# Designing an antibody against PexRD54

A helix-borne tryptophan, met by both antibody chains, marks this site on the RxLR effector PexRD54 WY domain-containing protein of Phytophthora parasitica. All structures and binding effects here are computed, not measured.

Target: MVGSSSQNVAKRVEGELFKKWHLSKSNTSKDIFQNLRLYAASETLLYNPSFKTWMRYATEYGKPNPHSQTSMIGALLWYYGENLLLQMIKTAKNNTSTEKVAADLQSVLHILFTN

Starting antibody Fv: VH: EVQLQQSGPELVKPGASVKMSCKASGYNSRFGDTHWVKQKPGQGLEWIGYIFTLDGEIKYNEKFKGKATLTSDKSSSTAYMELSSLTSEDSAVYYCARNRPMEYWGQGTLVTVSA VL: DIVMTQSPATLSVTPGDRVSLSCRASQSVSLELHWYRQKSHESPRLLIKYGSELESGIPSRFSGSGSGSDFTLSINSVEPEDVGVYYCQNPYSEPFTFGSGTKLEIK

The two are predicted to dock like this:
């Protein structure tokens, strides 16, 4: 079934936003994270709608790159550090709106930690 | 909590080189950006550069290009800085610090350049 | 390079005084401004991150404000253990420069 009219508009608007970001000089995951001021979200990061949008960008424009998950985690480690990032993931696993995001991040970090 | 242990003081002659270390330990200490900071006696802090252990990215303050060389050993969680062609202007305490903001600091390595 | 200008260079106070330390960046750093304190013979310690966020374990008498290019660190009632040199830092863009410092001392 086709999604609602408002969902289709939102998806199209987001697609145009990602194209704009990708074409900019400052288009890395770190750059976009910084421009969205996501470093200031602190403990609420994983609940933040702009963070969820940023993750979709990093995933979509990193897909052909075997290092796309590294670029996303790299930005998070750069701004939050390992300890705080792990704390935020642990907390977010207890909330249905963030548990999927938290599980995805935990999975990537597990690979890095067990190398 | 990350702990940073730096190598001991160095007394060296002009023209020589010195290589110092910064070992990260403690819970959640595997990944992060390690920064190096210079402080001459009675003076302020100068940022030298960083090395990021996740992807090996290195950036230098232009003032220290050619003077400082940053490397790391992921298996031992140790970052290194080598200072070359030492002069009396290089006599200082050198700190390593971890993350942005720099939450974790080493105890400093005193370098004294004396004839 | 972004130049970080701190004032005053030295601040001599009596315990209980309210003080304010200024840091000005030569161009906007958005919210990205950190404050550190260095006590004599110690490594620097992070106090305030991103202009106004108090680091864990730092007493509530410390506060930070500002954005863009003008930032302030305030201590609402100075205690003797607050002596040291206070530095602001640009983490916004390389080089990640520090200010020249404000020395806080007790009369």
């Amino acid at each position: 079934m086709v999604g609602s009219s408002s969902q289709n508009v939102a998806k199209r608007v987001e697609g145009e936003l990602f194209k704009k970001w990708h074409l900019s000089k400052s288009n890395t995951s770190k750059d976009i994270f910084q421009n969205l001021r996501l470093y200031a979200a602190s403990e609420t990061l994983l609940y933040n709608p702009s963070f969820k949008t940023w993750m979709r960008y990093a995933t979509e424009y990193g897909k052909p790159n075997p290092h796309s998950q590294t670029s996303m985690i790299g930005a998070l480690l750069w701004y939050y550090g390992e300890n705080l990032l792990l704390q935020m993931i642990k907390t977010a696993k207890n909330n249905t709106s963030t548990e999927k995001v938290a599980a995805d991040l935990q999975s990537v970090l597990h690979i890095l930690f067990t190398n | 909590e990350v702990q940073l242990q730096q190598s001991g003081p160095e007394l060296v002659k002009p023209g020589a080189s010195v290589k110092m270390s910064c070992k990260a330990s403690g819970y959640n200490s595997r990944f992060g950006d390690t920064h190096w900071v210079k402080q001459k006696p009675g003076q302020g802090l100068e940022w030298i550069g960083y090395i990021f252990t996740l992807d090996g990215e290195i950036k230098y303050n232009e003032k220290f290009k050619g003077k400082a060389t940053l490397t790391s050993d992921k298996s031992s969680s140790t970052a290194y800085m080598e200072l070359s062609s030492l002069t009396s202007e290089d006599s200082a305490v050198y700190y390593c610090a971890r993350n942005r903001p720099m939450e974790y600091w080493g105890q400093g390595t005193l370098v004294t350049v004396s004839a | 390079d972004i130049v970080m200008t701190q004032s005053p260079a030295t601040l001599s106070v009596t315990p209980g005084d309210r003080v304010s330390l200024s840091c000005r960046a030569s161009q906007s750093v958005s919210l990205e401004l950190h404050w550190y304190r260095q006590k004599s013979h110690e490594s620097p310690r992070l106090l305030i991150k991103y202009g106004s966020e108090l680091e864990s374990g730092i007493p509530s008498r410390f506060s930070g404000s500002g954005s863009g290019s003008d930032f302030t660190l305030s201590i609402n009632s100075v205690e003797p253990e607050d002596v040291g040199v206070y530095y602001c830092q640009n983490p916004y863009s390389e080089p990640f420069t520090f200010g020249s410092g404000t020395k806080l001392e007790i009369k």

Antibody residues are labelled heavy or light and numbered sequentially along each chain; all other residues are the target's. Each variant is made from, and compared with, the best design so far, called the template.

## Around the target's Trp78 and Tyr39

Q: Do heavy R30K, heavy F52D and light L31Q together raise, lower or preserve predicted binding?

A: They lower it sharply. In the template, heavy Arg30 hydrogen-bonds to Glu82 and Phe113, heavy Phe52 rests against Gly74 and Leu77, and light Leu31 meets Arg37 and Tyr39. The variant cannot be placed reliably. A carboxylate probably suits that nonpolar patch poorly, though the mutations are not separated.

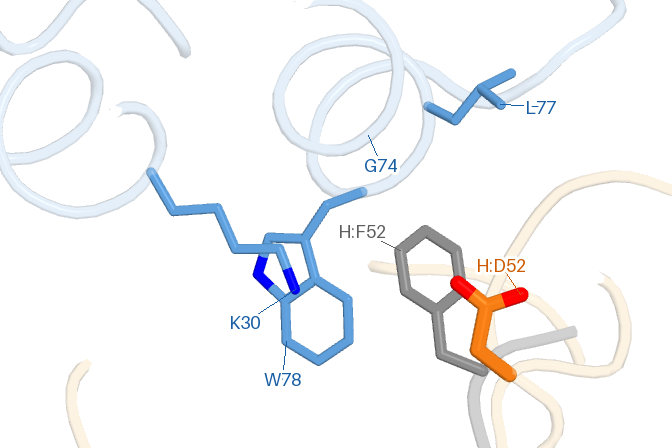
Heavy F52D is overlaid on the template's pose near Gly74, Leu77 and Trp78, with the old side chain gray, the new one orange and target residues blue. Here and below, any dashes link polar atoms that lie close in one sampled model; the text counts only contacts that most of the models share.

Q: Is heavy Y50Q predicted to outperform the template?

A: No, it underperforms badly, and its placement is uncertain. Heavy Tyr50, in CDR-H2, lies against Trp78, and glutamine's flexible amide presumably cannot replace that broad aromatic surface.

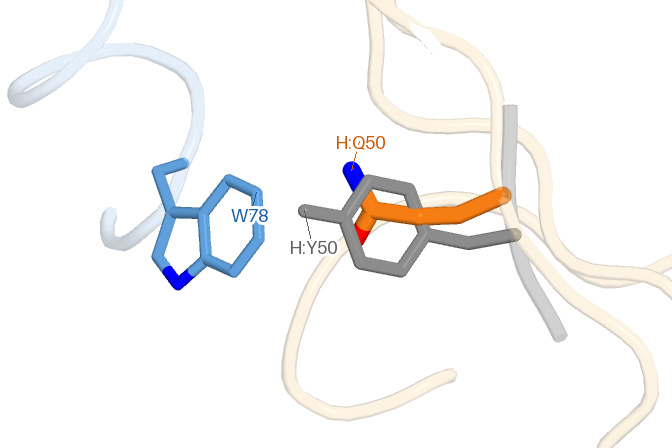
Heavy Y50Q is shown beside Trp78.

Q: Could light Y50D boost binding?

A: No, it is predicted to reduce binding greatly. Light Tyr50, in CDR-L2, leans on Tyr39, and with aspartate no dependable complex emerges. A short, charged side chain seems a poor partner for that ring.

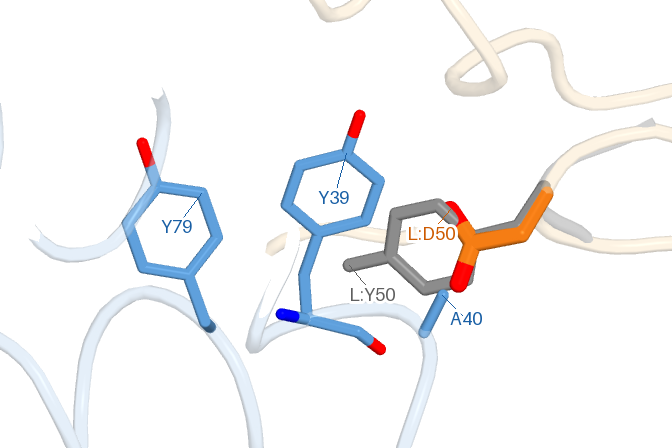
Light Y50D is overlaid on the template's pose near Tyr39, Ala40 and Tyr79.

Q: Is the computed effect of heavy F52R, light L31M and light F96S on affinity positive, negative or null?

A: Strongly negative. The variant replaces the ring beside Leu77, the leucine beside Tyr39 and a ring touching Trp78, and has no convincing fit. Lost aromatic packing is a plausible cause.

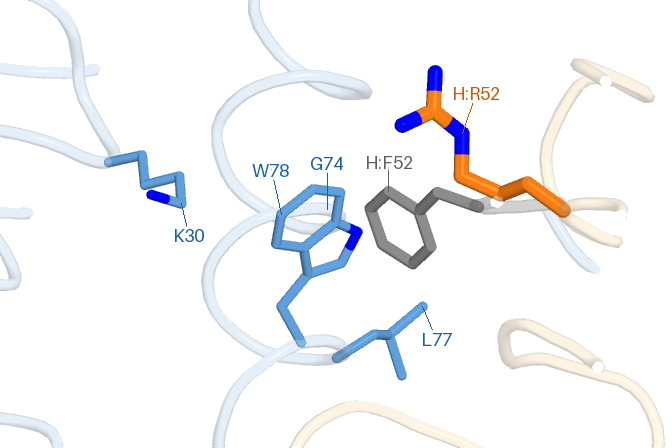
Heavy F52R is shown with Lys30, Gly74, Leu77 and Trp78.

## The heavy loops, from Glu82 to His67

Q: What is the expected binding outcome of heavy S29E?

A: Binding is expected to improve. Heavy Ser29, in CDR-H1, only grazes Glu82, whereas glutamate lies along Glu82 and Asn83 and hydrogen-bonds to the latter's backbone. Its reach may outweigh the nearby like charge. CDR-H2 also gains contacts at His67 and Gln69, while heavy Asn28 and Phe31 lose some. This variant becomes the template.

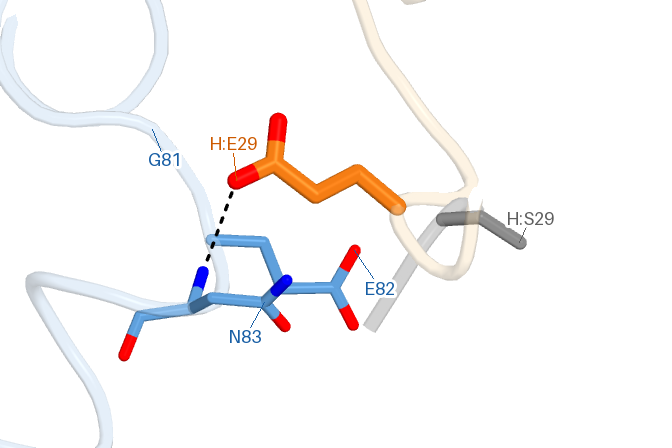
Heavy S29E is shown with Gly81, Glu82 and Asn83.

Q: Do heavy E29Y, R30V and F52N raise, lower or preserve predicted binding?

A: They lower it steeply, leaving no trustworthy pose. The variant gives up the glutamate beside Asn83, heavy Arg30's salt bridge to Glu82, and the ring now touching Gln69 and Trp78. Any of these could matter.

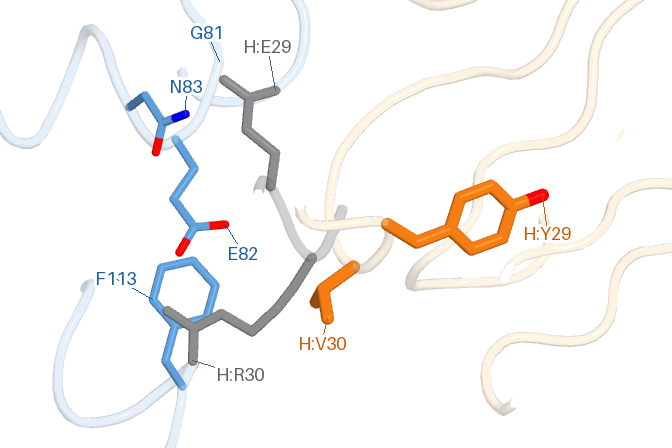
Heavy E29Y and R30V are overlaid on the template's pose near Glu82, Asn83 and Phe113.

Q: Does heavy D55E outperform the template in modelled binding?

A: No, they perform alike, so the template stays. Heavy Asp55 touches Ser68 and hydrogen-bonds to Gln69's backbone, while the longer glutamate meets His67 instead. This target loop apparently accommodates either acid.

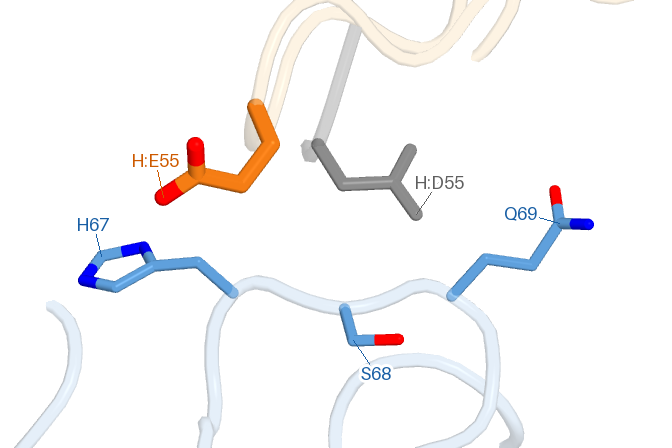
Heavy D55E is shown with His67, Ser68 and Gln69.

Q: Could heavy R30T, heavy L54F and light E53Q boost binding?

A: Yes, a boost is predicted. Heavy Thr30 replaces the salt bridge to Glu82 with a hydrogen bond. Heavy Phe54 keeps leucine's contacts with Leu77 and Leu112 and trades His67 for Ile73 and Gly74, plausibly covering the nonpolar patch better. Light Gln53 hydrogen-bonds to Ala40's backbone, where glutamate has no lasting contact. None can be credited alone, and all enter the template.

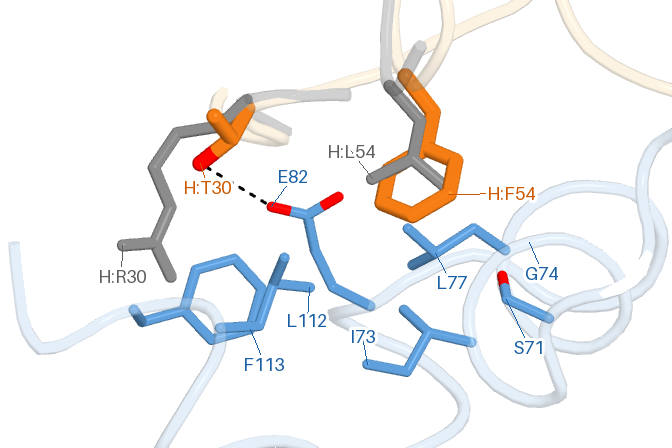
Heavy L54F and R30T are shown with Ile73, Gly74, Leu77, Glu82, Leu112 and Phe113.

Q: Is the computed effect of heavy N28T, D33I and R100H on affinity positive, negative or null?

A: Positive. Heavy Thr28 loses asparagine's hydrogen bond to Asn83, while heavy Ile33 and His100 touch Trp78 as their predecessors do. Isoleucine may offer that ring a more hydrophobic neighbour, and removing arginine from CDR-H3 may ease repulsion from the target's Lys30. The mutations are carried forward together.

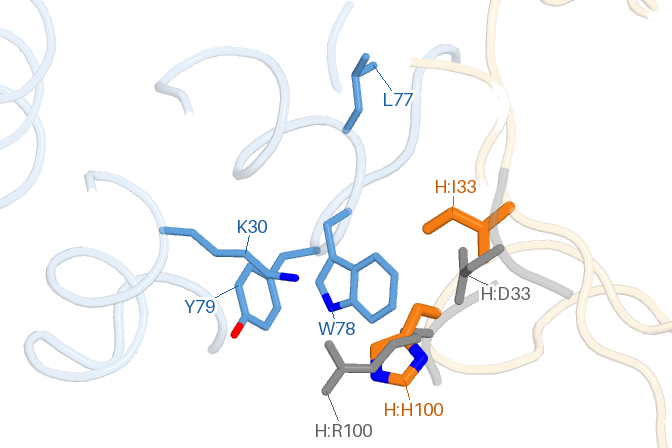
Heavy R100H and D33I are shown with Lys30, Leu77, Trp78 and Tyr79.

## The light loops and their heavy-chain counterparts

Q: What is the expected outcome of heavy T30R with light E32Q and P91G?

A: Binding is expected to diminish. Heavy Arg30 exchanges threonine's side-chain bond to Glu82 for one to Ile111's backbone. Light Gln32 stays against Tyr39 but loses glutamate's hydrogen bond to Gln34. Light position 91 makes no stable contact either way, though glycine could loosen CDR-L3. CDR-H2 also loses contacts with His67 and Gln69.

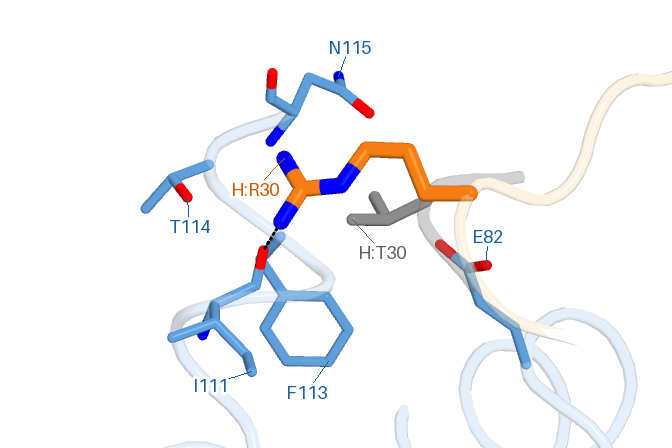
Heavy T30R is shown with Glu82, Ile111 and Phe113.

Q: Does light G51A raise, lower or preserve predicted binding?

A: It preserves it, and the template is unchanged. Neither residue engages the target, and the loss of heavy Glu29's hydrogen bond to Asn83 has no evident cost.

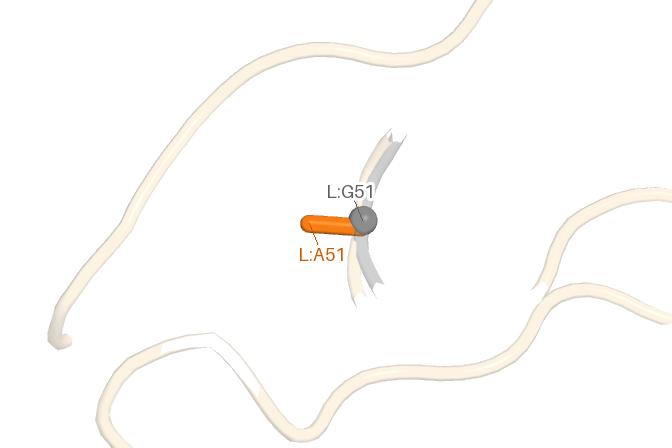
Light G51A is shown with no target residue close enough to draw.

Q: Is heavy I33N with light Y50F and Y92I predicted to outperform the template?

A: No, it underperforms by a wide margin. Heavy Asn33 still meets Trp78 and adds a bond to its backbone, and light Phe50 still meets Tyr39. Light Ile92, however, loses tyrosine's contact with Gln34 and merely brushes Tyr39, while heavy Tyr50 and Phe52 let go of Gln69. These losses and added polarity beside Trp78 may contribute, but the contacts do not fully explain so large a drop.

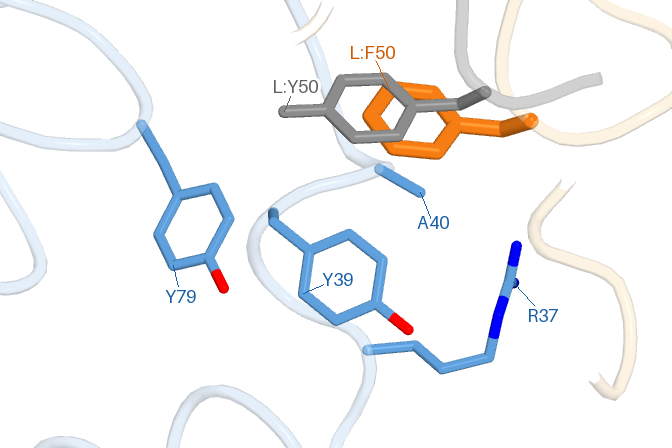
Light Y50F is shown with Arg37, Tyr39, Ala40 and Tyr79.

Q: Could light E55M boost binding?

A: No, predicted binding stays level, and the mutation is not kept. Neither side chain at this CDR-L2 position holds a target contact, which probably explains the indifference.

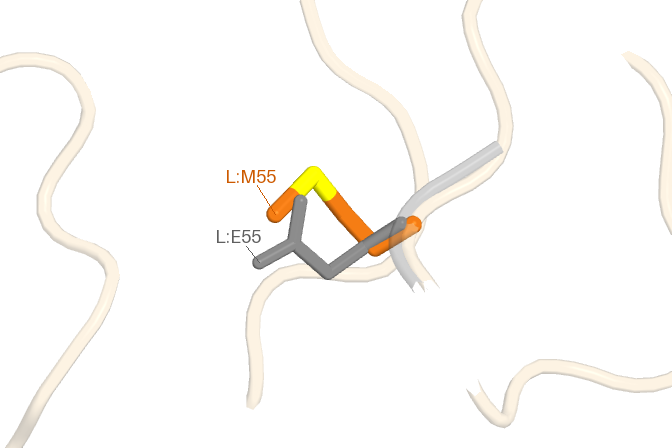
Light E55M is shown with no target residue in drawing range.

Q: Is the computed effect of heavy T30R with light G51A and L54S positive, negative or null?

A: Essentially null, so the template stands. Heavy Arg30 keeps the backbone bond to Glu82 and swaps threonine's side-chain bond for one to Phe113's backbone. Both light positions stay off the target. Arginine's acceptability here suggests that the earlier decline with heavy T30R owes more to light E32Q or P91G.

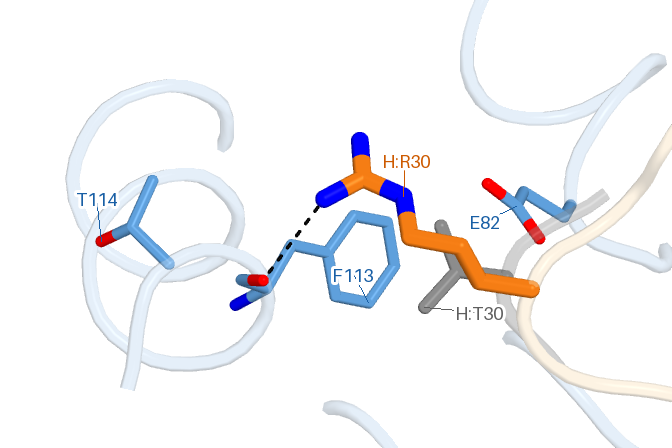
Heavy T30R is shown with Glu82, Phe113 and Thr114.

Q: What is the expected outcome of heavy Y27S and F52S with light E32L?

A: Much diminished binding is predicted. The serines lose heavy Tyr27's contact with Asn83 and heavy Phe52's with Gln69, Leu77 and Trp78, presumably being too short. Light Leu32 touches Gln34 and Tyr39, but its side chain cannot hydrogen-bond. Each mutation's share is unknown.

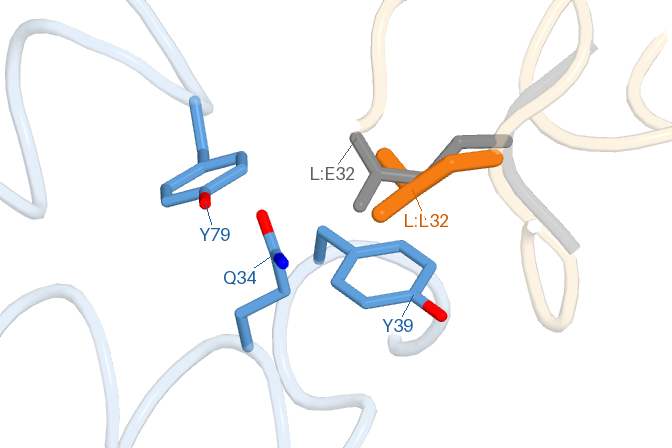
Light E32L is shown with Gln34, Tyr39 and Tyr79.

## The whole interface

The best design carries heavy N28T, S29E, R30T, D33I, L54F and R100H with light E53Q, and is predicted to bind far better than the start.

Final sequence: VH: EVQLQQSGPELVKPGASVKMSCKASGYTETFGITHWVKQKPGQGLEWIGYIFTFDGEIKYNEKFKGKATLTSDKSSSTAYMELSSLTSEDSAVYYCARNHPMEYWGQGTLVTVSA VL: DIVMTQSPATLSVTPGDRVSLSCRASQSVSLELHWYRQKSHESPRLLIKYGSQLESGIPSRFSGSGSGSDFTLSINSVEPEDVGVYYCQNPYSEPFTFGSGTKLEIK

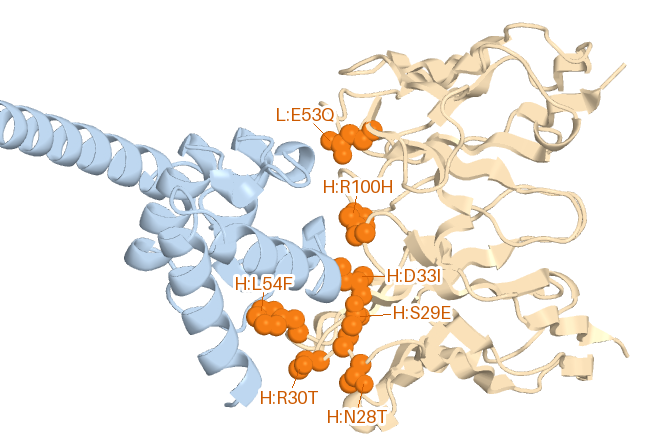
The final complex is shown with the target pale blue, the antibody pale orange and the mutated side chains as orange spheres.

The predictions favor aromatic partners for the target's rings, most clearly heavy Tyr50 against Trp78 and light Tyr50 against Tyr39. Heavy Phe52 also looks worth keeping: every variant replacing it fares far worse, although each has other mutations too. Heavy Phe31, Ile33, Phe54 and His100 and light Phe96 complete a largely nonpolar surface over Leu77 and Trp78, though their individual contributions are untested.

Around that core, the predictions favor hydrogen-bonding side chains: heavy Glu29 at Asn83 and, on evidence from combined mutations, heavy Thr30 at Glu82 (where arginine also appears tolerable), light Glu32 at Gln34 and light Gln53 at Ala40. They show no gain from the mutations tried at light positions 51, 54 and 55, and argue against trading the interface's aromatic rings for small, polar or charged side chains.